Nanobody swaps against a GCN5-related N-acetyltransferase

The surface covered by this nanobody ran across the helices, strands and loops of a GCN5-related N-acetyltransferase from Acidobacteriota, mixing aromatic and aliphatic side chains with charged ones. All structures and binding effects here were computed and would need experiments to confirm them.

Target: MTAERCTTRGKIRHTMGMNFRELNPSDAAAYWNVRLEALETEREAFGKAPEEFRVLSVEDMATRLRDMSDGSFCMGGFDGEALIGIATFIRETRVKEQHKAHIYGVYVKASHRGRGVGRALMQQVLDRARPQAGLDHILLAVATTNTTAFELYRSLGFETWGTEPHALRVGDKFVDEHQMVLRLR

Starting binder: QVQLVESGGGLVQAGGSLRLSCAASGRTSDSYGMGWFRQAPGKEREFVAVVIPKLGYTDYAHSVKGRFTISRDNAKNTVYLQMNSLKPEDTAVYYCAVGLFFFSRFVFLYWGQGTQVTVSS

Numbering ran sequentially along each chain, without an antibody scheme. Each design was built on the baseline, the best binder so far, and swapped residues were always the binder's.

The first design put valine in place of Phe102, a CDR3 residue resting on the target's Arg64, Thr88, Ile90 and Tyr104. Placed in the starting binder, it shifted predicted binding favorably and was kept. Valine retained Thr88 and Tyr104, suggesting that a compact hydrophobe fitted these strands more comfortably than a ring.

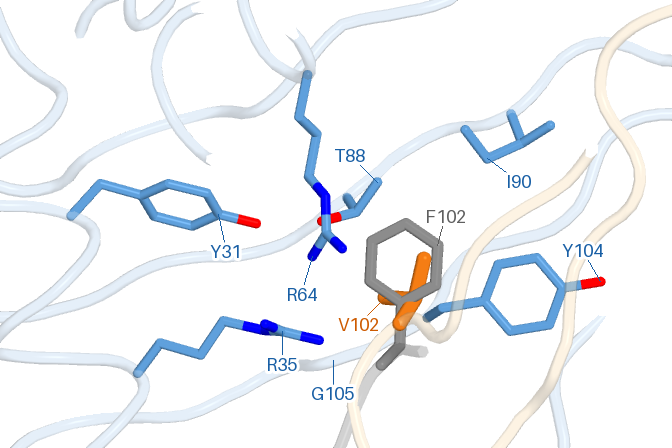
Valine in place of Phe102 near target Thr88, Ile90 and Tyr104, with the old side chain gray, the new orange and the target blue. Here and below, any dashes link polar atoms that lie close in one sampled model; the description keeps to bonds found in a majority of the models.

Next came aspartate in place of CDR3's Ser104, which packed against target Phe46 and hydrogen-bonded to its backbone. This had essentially no effect on predicted binding, and the baseline stood. Aspartate kept the packing without the hydrogen bond, so that bond probably mattered little.

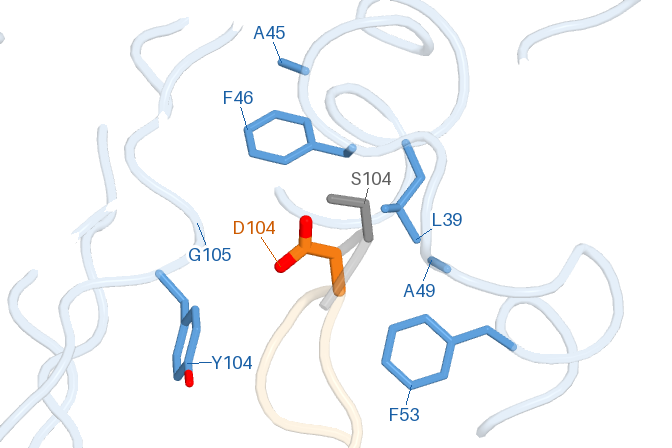
Aspartate in place of Ser104, near target Phe46 and Ala49.

Isoleucine in place of Ser104 was paired with glutamine in place of Leu109, a CDR3 contact of target Ile90 and Thr93. The pair rendered the binder more potent in the prediction and entered the baseline. Isoleucine lay against the target's helical Ala38, Leu39 and Glu42, while glutamine held Ile90 and hydrogen-bonded to Arg64. Either the added nonpolar surface or the amide could have helped.

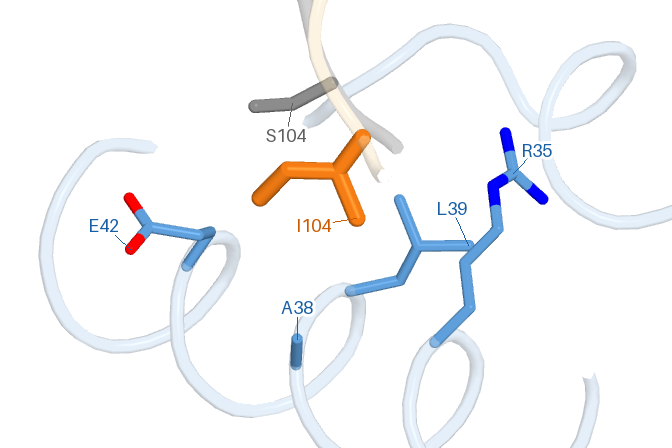
Isoleucine in place of Ser104 near target Ala38, Leu39 and Glu42, with the old binder overlaid on the new pose.

Arginine in place of Tyr32 (CDR1) came with aspartate in place of Lys54 (CDR2). The tyrosine had hydrogen-bonded to target Asp67, and the lysine had formed a salt bridge with Asp60. The computed verdict was a large loss, and both were dropped. No reliable pose emerged; repulsion between the new aspartate and target Asp60 was one plausible cause.

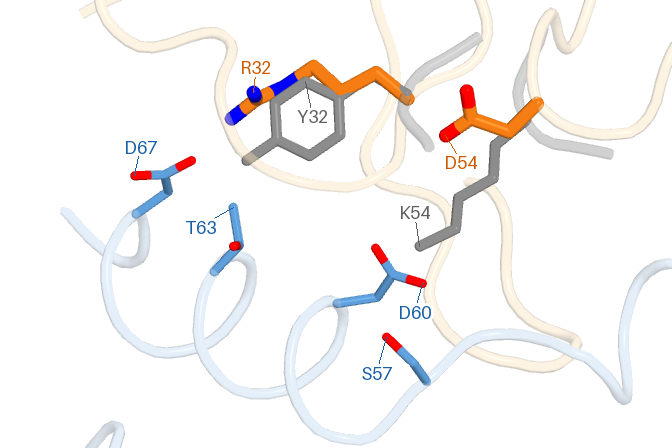
Arginine in place of Tyr32 and aspartate in place of Lys54, overlaid on the earlier pose near target Asp60 and Asp67.

Serine in place of Leu55 changed a CDR2 residue nestled against target Glu52, Phe53 and Leu56. Incorporating it was expected to reduce affinity, so leucine stayed. Serine only grazed target Val55 and was presumably too small and polar for this largely greasy patch.

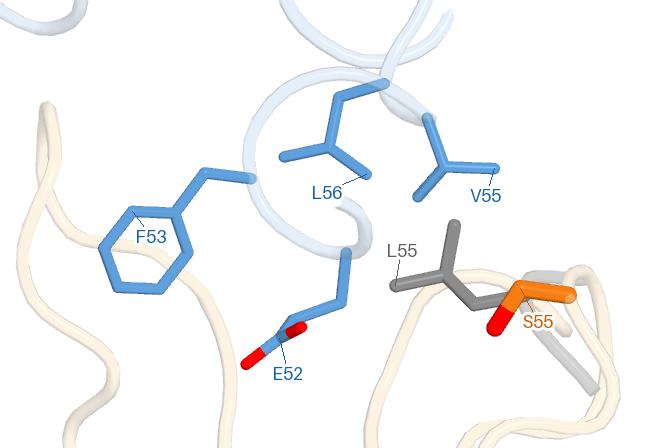
Serine in place of Leu55, near target Phe53, Val55 and Leu56.

Valine in place of Ser31, a CDR1 neighbor of target Asp60, accompanied glutamine in place of Phe103. That CDR3 ring sat among the target's Tyr31, Val34, Arg35, Ala38, Ile86, Gly105 and Tyr107. In the baseline, the pair shifted predicted binding very unfavorably and was discarded. The binder found no dependable pose. Losing so enclosed a ring seemed the likelier cause, though neither swap was tested alone.

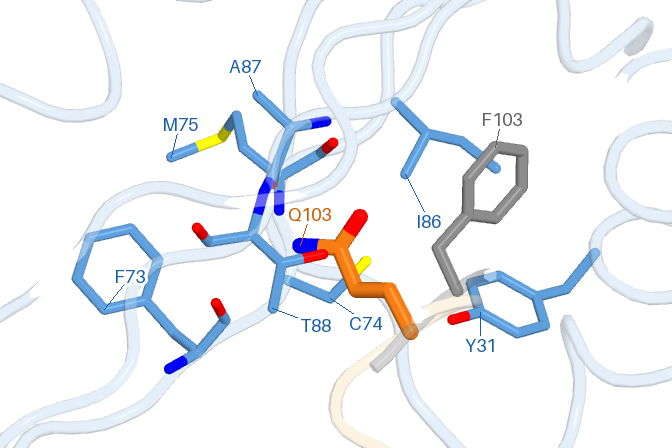
Glutamine in place of Phe103, overlaid on the earlier pose near target Tyr31 and Ile86.

Two CDR3 swaps followed: methionine in place of Phe101, which touched target Phe53, Leu56 and Arg64, and serine in place of Tyr110, which leaned on Thr93. They weakened modelled binding and were set aside. Methionine lost Leu56 and serine made no lasting contact, so reduced packing at either site could have been responsible.

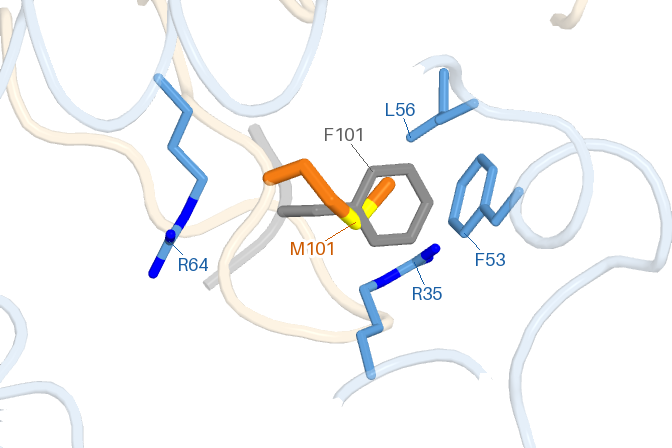
Methionine in place of Phe101, near target Phe53, Leu56 and Arg64.

Proline in place of Gly33 altered a CDR1 position with no steady hold on the target. It rendered the binder more potent in the model and joined the baseline. Proline made no steady contact either, but the adjacent binder Tyr32 gained packing on target Arg64 and Asp67 and a hydrogen bond to Thr63's backbone. A stiffer loop may have positioned that tyrosine better.

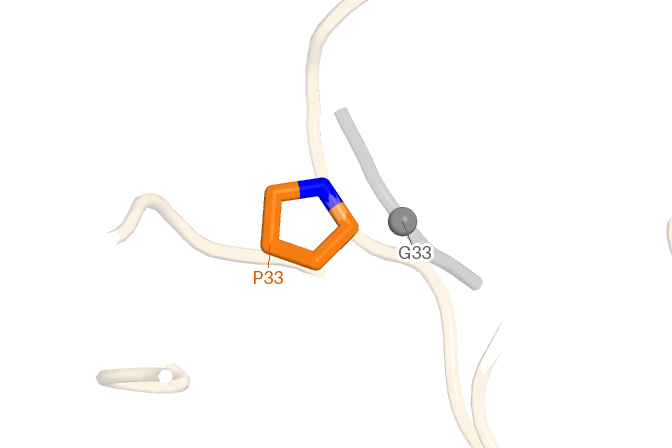
Proline in place of Gly33, with no target residue close enough to draw.

Arginine in place of Gly99, at the base of CDR3, also changed a residue without a steady target partner. The predicted verdict was a large loss, and glycine remained. With no trustworthy pose, contacts offered no explanation; the loop may have needed glycine's small size or flexibility.

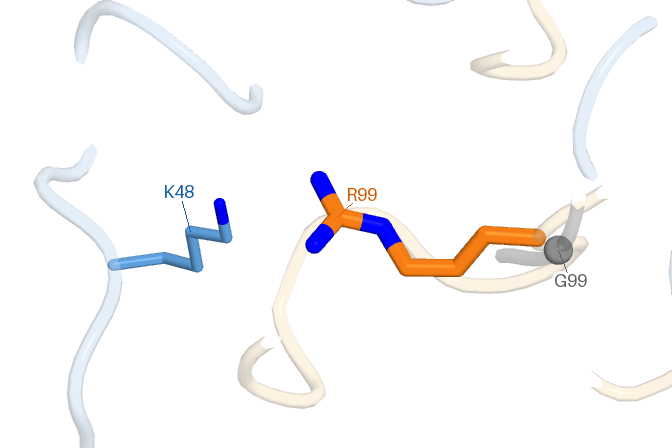
Arginine in place of Gly99, near target Lys48.

Phenylalanine in place of Leu55, on the target's Glu52, Phe53 and Leu56, was combined with aspartate in place of CDR3's Leu100, on target Arg64. Incorporating both was expected to leave affinity about the same, and neither was kept. The ring met Val55 and Leu56, and aspartate formed a salt bridge with Arg64. Both swaps may have been tolerated, or their effects may have cancelled.

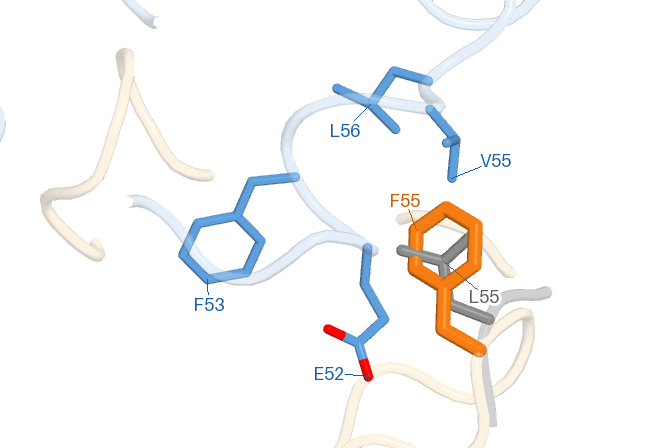
Phenylalanine in place of Leu55, near target Phe53, Val55 and Leu56.

The next design put proline in place of Ile104, by then against target Phe46, Ala49 and Phe53, and glycine in place of Phe106, also on Phe53. Together they shifted predicted binding sharply for the worse, leaving the baseline unchanged. Proline merely brushed target Phe46 and Leu168, and glycine lost contact. The pair probably stripped away nonpolar packing and may have distorted CDR3.

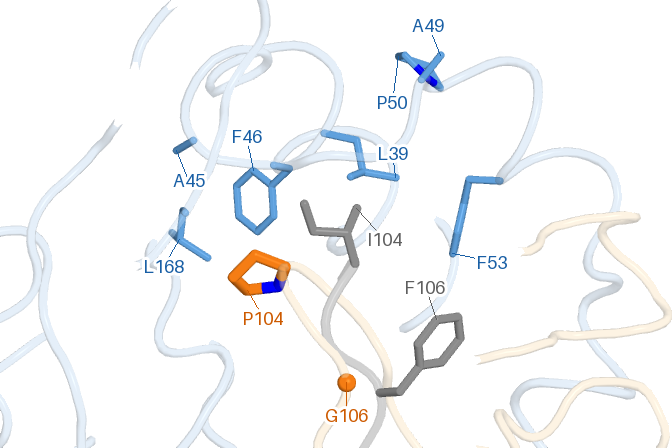
Proline in place of Ile104 and glycine in place of Phe106, near target Phe46 and Phe53.

Glutamate in place of Tyr110 replaced a ring then resting on target Ser69. It weakened predicted binding and was dropped. Glutamate scarcely reached Ser69 and Thr93, and its charge may have been unwelcome near the target's Asp67 and Asp70.

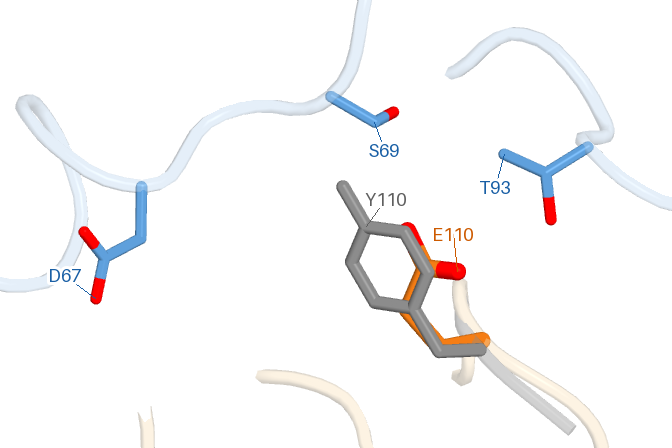
Glutamate in place of Tyr110, near target Asp67, Ser69 and Thr93.

Asparagine in place of Lys54 changed the salt-bridge partner of target Asp60. It rendered the binder less potent in the calculation, so lysine stayed. The shorter, neutral amide hardly met Asp60, suggesting that this site needed lysine's reach and positive charge.

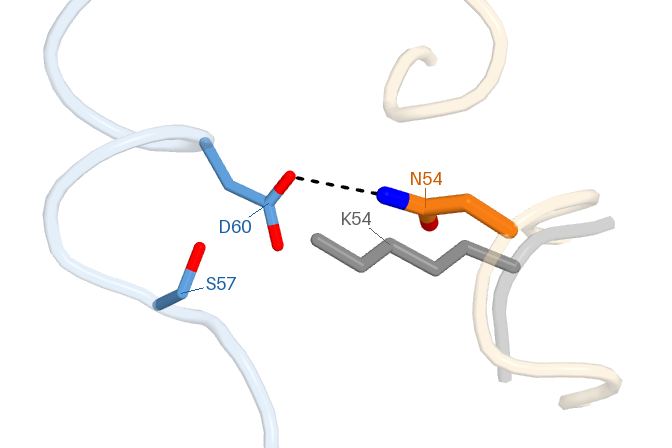
Asparagine in place of Lys54, near target Ser57 and Asp60.

Isoleucine in place of Leu100, on target Arg64, came with phenylalanine in place of Tyr110, on target Ser69. The computed verdict was a loss, and neither went forward. Isoleucine still met Arg64, while phenylalanine moved to Thr93. The missing hydroxyl or isoleucine's branching near the backbone might have mattered, but the contacts did not settle it.

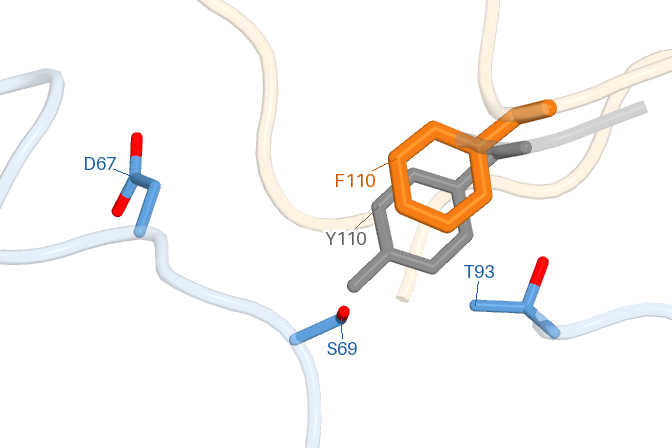
Phenylalanine in place of Tyr110, near target Ser69 and Thr93.

Serine in place of Ile104 and leucine in place of Gln109 restored two starting residues. Isoleucine had touched target Phe46, Ala49 and Phe53; glutamine had touched Ile90 and hydrogen-bonded to Ser69 and Thr93. Incorporating the reversals was predicted to reduce affinity, and the baseline held. Serine contacted only Phe46, and leucine could not bond to Ser69. This supported the earlier pair without separating its members.

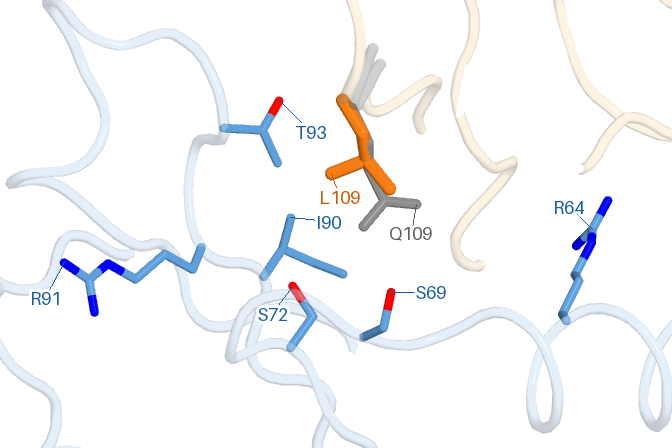
Leucine in place of Gln109, near target Ser69, Ile90 and Thr93.

Arginine in place of Ile104, at that same nonpolar patch, was paired with glutamate in place of Arg105, which lay on target Tyr104 and Leu168 and formed a salt bridge with Glu177. In the baseline, they shifted modelled binding very unfavorably and were discarded. No credible pose remained. A charge among hydrophobes and an acid facing Glu177 were both plausible causes.

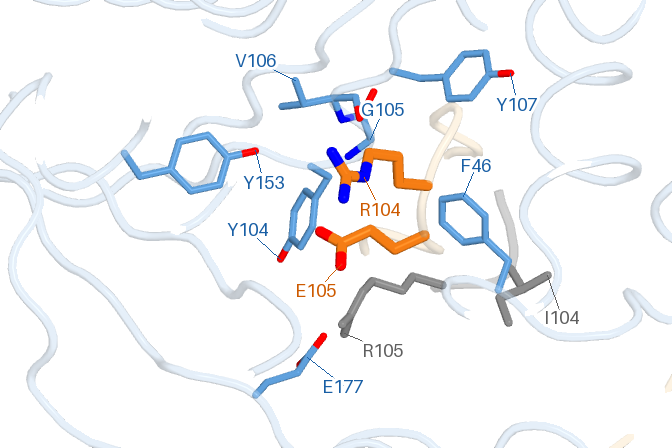
Arginine in place of Ile104 and glutamate in place of Arg105, overlaid on the earlier pose near target Phe46, Tyr104 and Glu177.

Phenylalanine in place of Leu100, on target Arg64, came with leucine in place of Phe101, on target Leu56. The pair improved predicted binding and was kept. The new ring spanned Arg64, Met68 and Ile90, while leucine met Phe53 and hydrogen-bonded to Arg64 through its backbone. Moving the ring one position earlier may have filled the surface better.

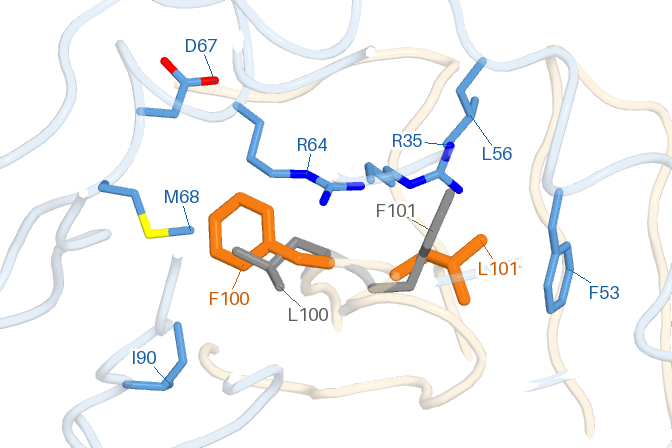
Phenylalanine in place of Leu100 and leucine in place of Phe101, near target Phe53, Arg64, Met68 and Ile90.

That design was the best overall, with a confidently modelled interface and far better predicted binding than the start. It carried Pro33, Phe100, Leu101, Val102, Ile104 and Gln109.

Final binder: QVQLVESGGGLVQAGGSLRLSCAASGRTSDSYPMGWFRQAPGKEREFVAVVIPKLGYTDYAHSVKGRFTISRDNAKNTVYLQMNSLKPEDTAVYYCAVGFLVFIRFVFQYWGQGTQVTVSS

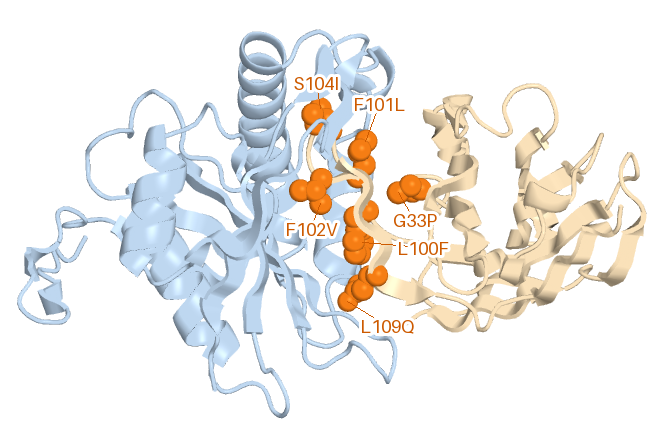
The final complex, with the target pale blue, the binder pale orange and side chains differing from the start as orange spheres.

The predictions favored a largely hydrophobic CDR3: binder Phe100 against target Arg64, Met68 and Ile90, Leu101 and Phe106 against Phe53, a compact Val102 on Thr88 and Tyr104, and Phe103 among Arg35, Ala38, Ile86 and Tyr107. Binder Ile104 also featured, though its partners varied and ended at target Val170. Except for Val102, these choices were tested in pairs.

Around that core, the predictions favored positive binder residues facing target acids, Lys54 at Asp60 and Arg105 at Glu177, a sizeable hydrophobe at binder position 55, and hydrogen-bonding side chains at Tyr32, Gln109 and Tyr110. Proline suited binder position 33 without steady target contact. They disfavored arginine at binder position 99, serine at 55, asparagine at 54 and glutamate at 110, along with combinations that reversed a salt-bridging charge or removed the ring of Phe103 or Phe106.